The target is a DUF4433 domain-containing protein from Eubacteriales.

Target sequence: MSNENIKVLYHYTSRIQAELIMKKGYLKLTPSNLIKPTDLKFIRNEDGILSWVSEISDPVKPVVWLTDSKDPSVHGLHKLKEDIRITVPMKDSYKWWVAWAERNRMNKKWFKSITNGVRYGSWYVSEEIIQLEDVLLIEDLKTGNILLDNRQADVISA

Starting minibinder sequence: VSLEEIEKLFKKYINDPNAEKSLRKALIKFFKEAFKNSKDKELKKAFLEQAEYYFRHHKDPDDLYDFFMGVLSFIENGGGFNFFFFYFFYR

This is the structural model for those sequences.
């Protein structure tokens, strides 16, 4: 497949997480920010183990987090997640986070709270896992090492 | 327990299930020190109980690492989505 004119998105993560992704073969879903964490209700099940419960079917609606920003600090997460950039081709199934949050009826006060001072316009989500074979590039931004390169699969040499 | 030591134990656990006990001990110690001066005793208690829950159920290294990263982001005053990920591991 030609890479010419392909729009891409990025996933930023740590070296440990990248190793896990390469071993498991996919970027997994992780909880979203649709609900304020203190609004989750926790109960003890019959074995005494804490679990959460909600009247809505999926209050945390898991996603893969993506961004169009080349700035590895855009996520505002831990600095270890600035080490690795994973590049994927843009797909119609990847939703712009603002529209996705609105469609999922995110509480407006909570939306304003988490978007204040943050470049949230760069956020995208995938509601499905992303298979490693769909990844174009994995690179360590601190060392310059390339951990995986599928941009020109026919030219890959050992 | 240092961040470097925990990362070393995660790398080991990814490839060797026998490292689980050492990783579990290091994570619990790290969490206790992270909440040592916390005034929110109910959050601390829930946190340690969920850590024990994950260890009893032998969650794969990926889930434990996400939990650890959530805690780490919380300690550094909620670095955006990573702080929210900490609470969502309780699924």
């Amino acid at each position: 497949m030609s890479n010419e004119n392909i729009k891409v998105l990025y996933h930023y993560t740590s070296r440990i997480q990248a190793e896990l992704i390469m071993k498991k073969g996919y970027l997994k879903l992780t909880p979203s920010n649709l609900i304020k964490p203190t609004d989750l209700k926790f109960i003890r099940n019959e074995d005494g183990i804490l679990s959460w419960v909600s009247e809505i079917s999926d209050p945390v609606k898991p996603v893969v987090w993506l961004t169009d920003s080349k700035d590895p600090s855009v996520h505002g997460l831990h600095k270890l997640k600035e080490d690795i950039r994973i590049t994927v081709p843009m797909k119609d199934s990847y939703k712009w986070w603002v529209a996705w949050a609105e469609r999922n009826r995110m509480n407006k006060k909570w939306f304003k709270s988490i978007t204040n001072g943050v470049r949230y316009g760069s956020w995208y989500v995938s509601e499905e896992i992303i298979q490693l074979e769909d990844v174009l590039l994995i690179e360590d931004l601190k060392t310059g090492n390339i951990l995986l390169d599928n941009r020109q699969a026919d030219v890959i040499s050992a | 327990v240092s961040l470097e030591e925990i990362e070393k134990l995660f790398k080991k656990y990814i490839n060797d299930p026998n490292a689980e006990k050492s990783l579990r001990k290091a994570l619990i110690k790290f969490f206790k020190e992270a909440f040592k001066n916390s005034k929110d005793k109910e959050l601390k208690k829930a946190f340690l109980e969920q850590a024990e829950y994950y260890f009893r159920h032998h969650k794969d290294p990926d889930d434990l690492y996400d939990f650890f990263m959530g805690v780490l982001s919380f300690i550094e005053n909620g670095g955006g989505f990573n702080f929210f990920f900490f609470y969502f591991f309780y699924r």

All structures and outcomes here are computed predictions, unverified by experiment.

## Mutant 1: positions 76 and 79

Once Glu76→Thr and Gly79→Val are in the binder, predicted affinity is about unchanged. On helix 4, Thr76 still touches target His78 but lacks the glutamate's hydrogen bond to it, which suggests that bond is dispensable. The binder settles differently, and loop position 79 has no lasting contact either way. The starting design remains the baseline, against which mutants are compared.

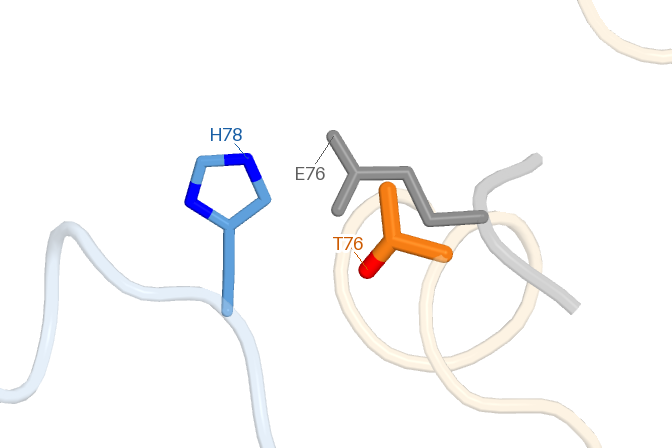
Glu76→Thr beside target His78, with the old side chain gray, the new one orange and target residues blue. These views use one predicted model apiece and draw its polar contacts as dashes; the description keeps to bonds found in a majority of the models.

## Mutant 2: positions 14 and 66

With Ile14→Phe and Asp66→Gly, affinity for the target will probably fall sharply. Ile14, on helix 1, rests against target Glu19, Leu20 and Lys23, with a backbone hydrogen bond to Lys23. Asp66, on helix 4, forms a salt bridge with target Lys28. The mutant cannot be placed reliably. A bulky ring may crowd the first site, while glycine removes a charge and tends to loosen helices. Neither mutation is kept.

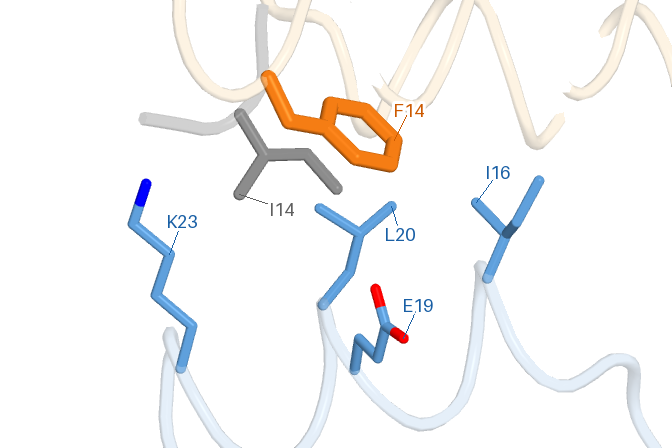
Ile14→Phe with target Ile16, Glu19, Leu20 and Lys23.

## Mutant 3: positions 50 and 82

Applied to this binder, Gln50→Asn and Asn82→Phe are predicted to be roughly neutral. The shorter amide on helix 3 preserves the hydrogen bond to the backbone of target Leu50 and also touches target Ile49. Loop position 82 stays unengaged. The binder repositions, bringing its Tyr87 against target Pro31 and Val60 without evident benefit, so the baseline stands.

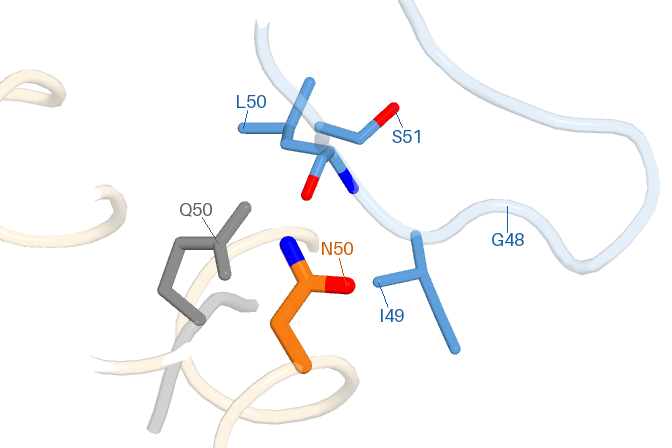
Gln50→Asn near target Ile49 and Leu50.

## Mutant 4: positions 14 and 90

Against the target, Ile14→Glu with Tyr90→Phe makes for a much worse predicted binder. No dependable arrangement emerges, and both are dropped. Tyr90, in the terminal loop, only grazes target Ser51 and Trp52 in the baseline. Position 14 is the likelier culprit, since glutamate would bring negative charge beside target Glu19 and the nonpolar Leu20.

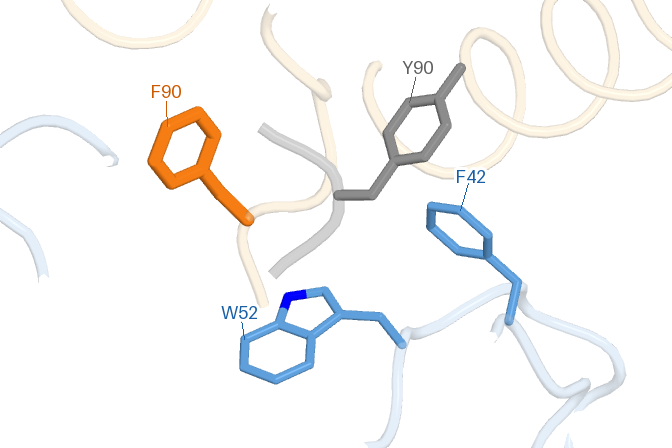
Tyr90→Phe near target Phe42 and Trp52, with the mutant overlaid on the earlier design's pose.

## Mutant 5: positions 80 and 86

The variant with Gly80→Lys and Phe86→Leu shows better predicted binding. Loop position 80 holds no contact before or after. On helix 5, Leu86 meets target Pro37 and Phe42, nonpolar partners that suit leucine and that Phe86 did not engage. The binder also reseats, pairing its Lys11 with target Glu19 and its Tyr87 with target Pro31, so the gain may be distributed. This mutant becomes the baseline.

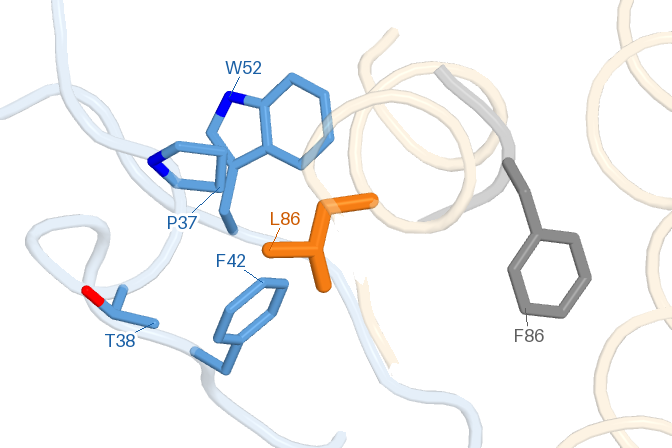
Phe86→Leu near target Pro37 and Phe42, with the old binder overlaid on the new pose.

## Mutant 6: positions 50, 66 and 90

There is reason to expect that Gln50→Ala, Asp66→Tyr and Tyr90→Phe together make binding much weaker. Ala50 gives up the contacts with target Ile49 and Leu50. Tyr66 hydrogen-bonds to target Gln17 and lies against Lys28 and Thr30, but cannot form a salt bridge. As the binder moves, its Asp62 also loses its bridge to target Lys28. Phe90 retains the tyrosine's contacts with target Trp52 and Val60, so the lost polar interactions seem the likelier cause. The baseline holds.

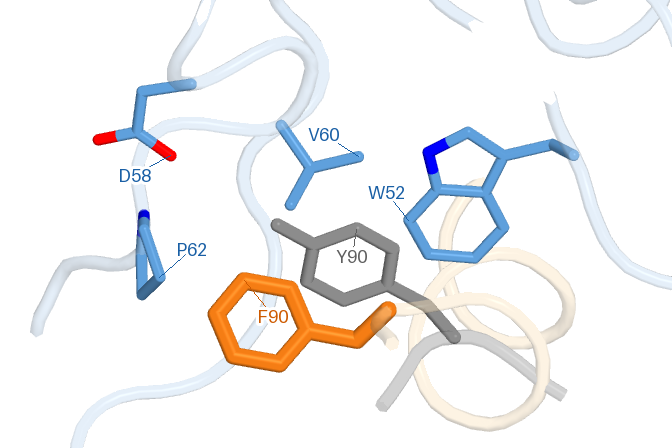
Tyr90→Phe beside target Trp52 and Val60.

## Mutant 7: positions 65 and 88

Once Tyr65→Trp and Phe88→Tyr are in the sequence, affinity is expected to be higher. On helix 4, Trp65 keeps the hydrogen bond to target Ser14 and the contacts with Ile16 and Gln17, and its larger ring reaches target Leu80. Tyr88, on helix 5, brushes target Lys28, whereas Phe88 had no partner. Binder Leu86 gains target Leu40, although binder Lys11 loses its salt bridge. Added nonpolar contact may explain the gain, and both mutations join the baseline.

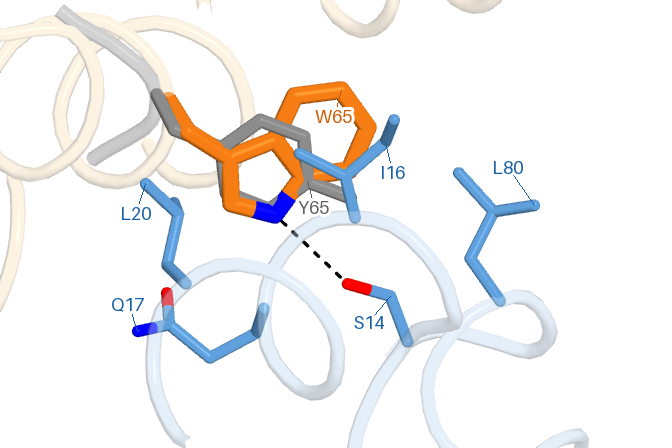
Tyr65→Trp among target Ser14, Ile16, Gln17 and Leu80.

## Mutant 8: positions 62 and 81

In the event of Asp62→Leu and Phe81→Met, affinity will probably drop steeply. Asp62, on helix 4, bridges target Lys24 and Lys28, hydrogen-bonds to Gln17 and touches Leu20. Leucine's side chain can make none of those polar interactions, and the mutant's placement becomes uncertain. Loop residue Phe81 has no regular partner, so suspicion falls on position 62. Both mutations are discarded.

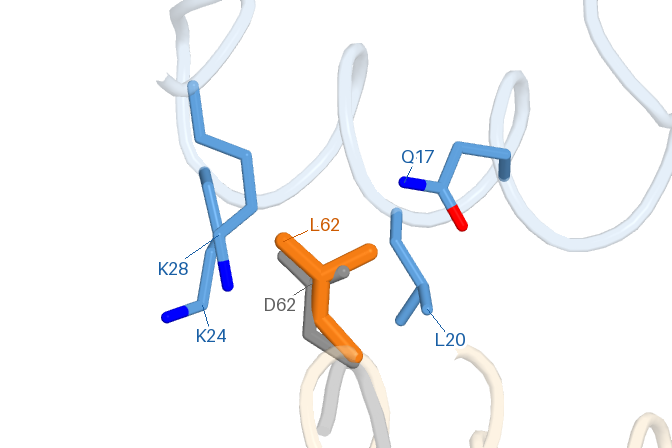
Asp62→Leu with target Gln17, Leu20, Lys24 and Lys28.

## Mutant 9: positions 62 and 88

Applied together, Asp62→Glu and Tyr88→Val are predicted to be about neutral. Glu62 preserves the salt bridges and the bond to target Gln17, though not the backbone hydrogen bond to target Lys28. Val88 loses only a glancing contact, and binder Asp60 parts from target Lys24. Charge apparently matters more than exact length at position 62. The baseline is unchanged.

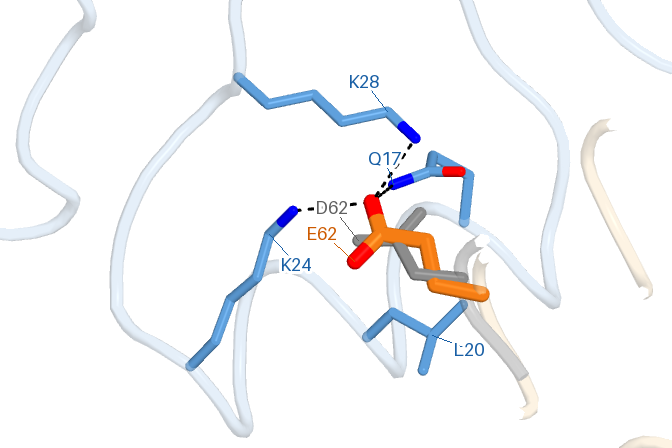
Asp62→Glu between target Gln17, Leu20, Lys24 and Lys28.

## Mutant 10: positions 11 and 73

Against the target, Lys11→Trp with Ser73→Gln makes for an essentially unchanged binder in the predictions. On helix 1, Lys11 touches target Ile16, while Trp11 also covers target Arg15 and Glu19. However, binder Ile14 and Asn15 lose their hydrogen bonds, perhaps cancelling any benefit. Position 73, on helix 4, only skims target His78 either way. Neither mutation is adopted.

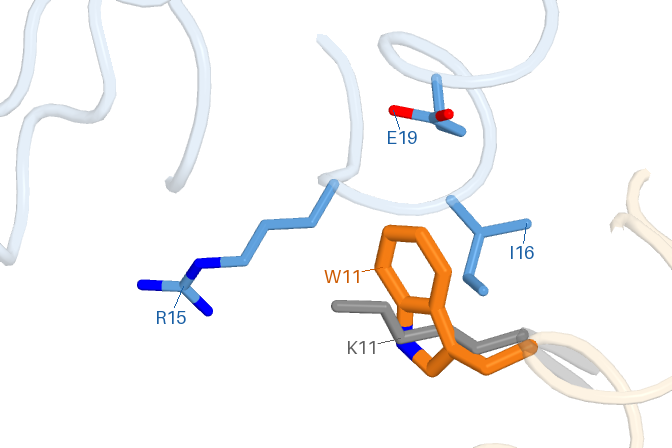
Lys11→Trp against target Arg15, Ile16 and Glu19.

## Mutant 11: positions 10 and 72

The variant with Phe10→Ala and Leu72→Asn shows far poorer predicted binding. Phe10, on helix 1, leans on target Ile16, and Leu72, on helix 4, on target His78. Both mutations remove nonpolar surface, which could undermine the interface or the binder's own fold. No trustworthy complex results, and the baseline stays.

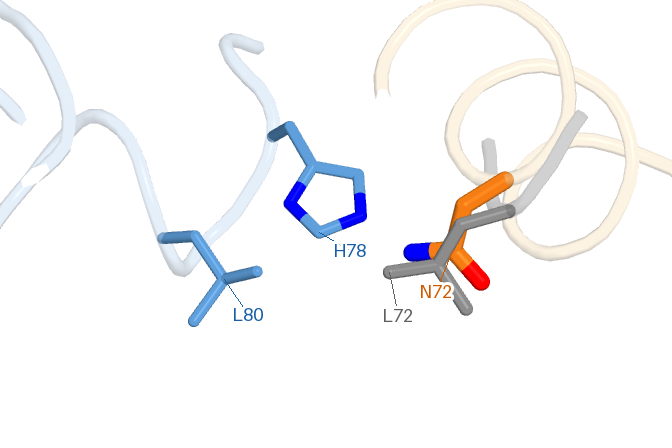
Leu72→Asn near target His78 and Leu80.

## Mutant 12: positions 10 and 66

There is reason to expect that Phe10→Trp with Asp66→Gln greatly weakens binding. Again the binder finds no reliable position, and the pair is set aside. Tryptophan may be too large beside target Ile16, while glutamine lacks the charge to pair with target Lys28. Every replacement of Asp66 so far accompanies a large loss, though always alongside other mutations.

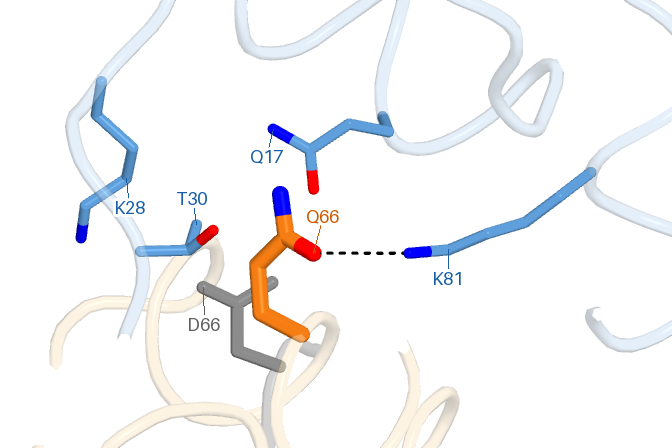
Asp66→Gln near target Gln17, Lys28, Thr30 and Lys81.

## Mutant 13: positions 83 and 88

Once Phe83→Leu and Tyr88→Glu are in helix 5, predicted affinity is much the same. Leu83 abandons the phenylalanine's contacts with target Pro31, Ser32 and Asn33. Glu88 grazes target Pro31 instead of Lys28, and binder Leu86 leaves target Leu40. These contacts appear to contribute little. The baseline is retained.

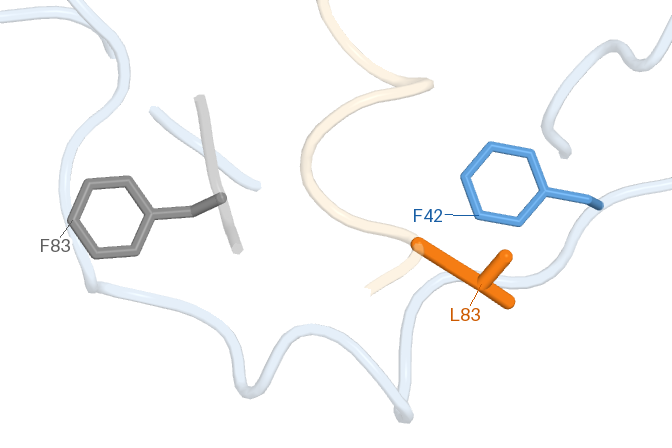
Phe83→Leu near target Phe42, with the old binder overlaid on the new pose.

## Mutant 14: positions 15 and 62

With Asn15→Glu and Asp62→Asn, affinity will probably decrease. On helix 1, Glu15 gains a salt bridge to target Lys23, but trades a hydrogen bond with target Glu19 for a like-charge approach. Asn62 still bonds to target Gln17 but forfeits the bridges to Lys24 and Lys28. This fits a need for negative charge at position 62, although repulsion at position 15 may contribute. Neither is carried forward.

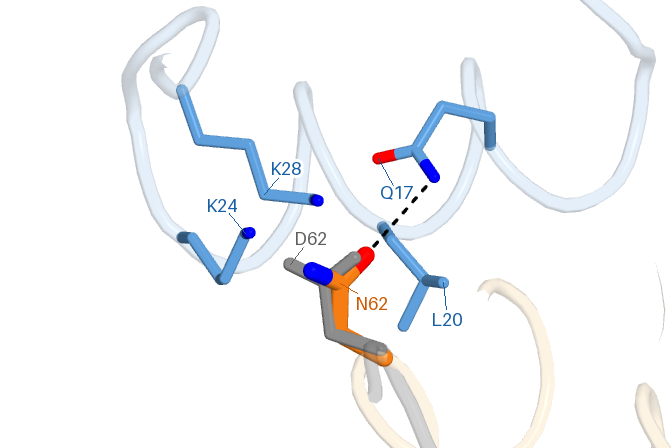
Asp62→Asn facing target Gln17, Leu20, Lys24 and Lys28.

## Mutant 15: positions 84 and 90

Applied to this binder, Phe84→Ser and Tyr90→Leu are predicted to make little difference. Ser84, on helix 5, loses the ring's contacts with target Thr30 and Pro31, while Leu90 keeps target Trp52 but releases Ser51. Binder Phe83 picks up target Ile35 and Pro37, suggesting that neighbours can compensate here. The baseline continues.

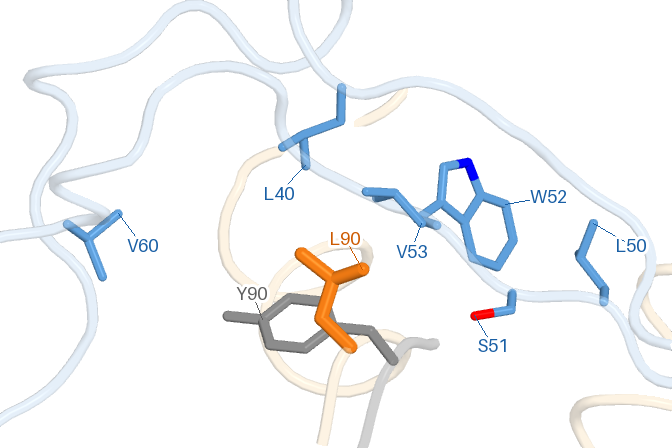
Tyr90→Leu near target Ser51 and Trp52.

## Mutant 16: positions 11, 65 and 87

Against the target, Lys11→Ile, Trp65→Asp and Tyr87→Phe make for a better predicted binder. Ile11 touches target Glu19 instead of Ile16. Asp65 hydrogen-bonds to target Gln17 and stays against Ile16, but gives up Ser14 and Leu80. Phe87, on helix 5, loses target Pro31 and Val60. The binder realigns, and its Glu7 gains a salt bridge to target Arg15. These new polar interactions may outweigh the losses, but no single mutation can take the credit. All three are kept.

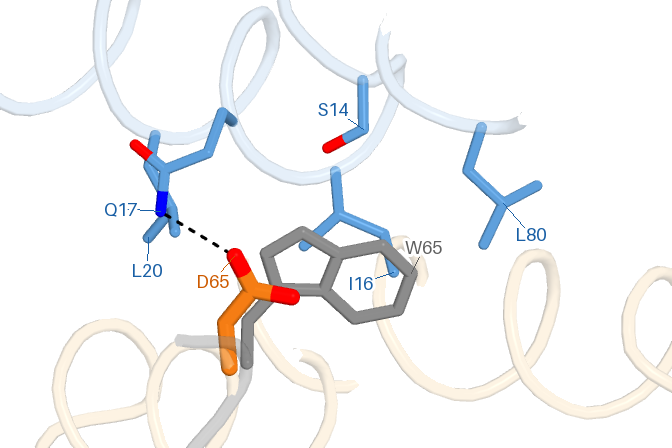
Trp65→Asp among target Ser14, Ile16, Gln17 and Leu80.

## The resulting design

Mutant 16 is the best overall, with a confidently modelled interface and far better predicted binding than the start. It carries Lys11→Ile, Tyr65→Asp, Gly80→Lys, Phe86→Leu, Tyr87→Phe and Phe88→Tyr.

Final sequence: VSLEEIEKLFIKYINDPNAEKSLRKALIKFFKEAFKNSKDKELKKAFLEQAEYYFRHHKDPDDLDDFFMGVLSFIENGGKFNFFFLFYFYR

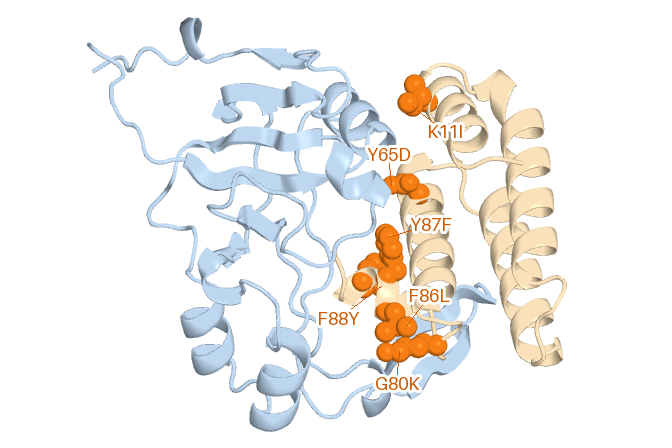
The final complex, with the target pale blue, the binder pale orange and side chains that differ from the start as orange spheres.

## What this target wants

The predictions favor an acidic patch facing target Lys24 and Lys28, supplied by binder Asp60, Asp62 and Asp66. Position 62 accepts Asp or Glu. They also favor keeping nonpolar Phe10 against target Ile16, Ile14 against target Leu20 and Leu72 against target His78. These preferences are inferred from combined mutations.

Binder position 65 works with either a large ring or aspartate, each touching target Ile16 and hydrogen-bonding nearby. The final model also pairs binder Glu7 with target Arg15 and Asn15 with target Glu19. Helix 5 is more forgiving: its contacts move between designs, with Phe85 finally covering target Pro37, Leu40 and Phe42.

The predictions argue against neutralizing positions 62 or 66, resizing Phe10, putting a ring at position 14, or placing acids at 14 or 15, beside target Glu19.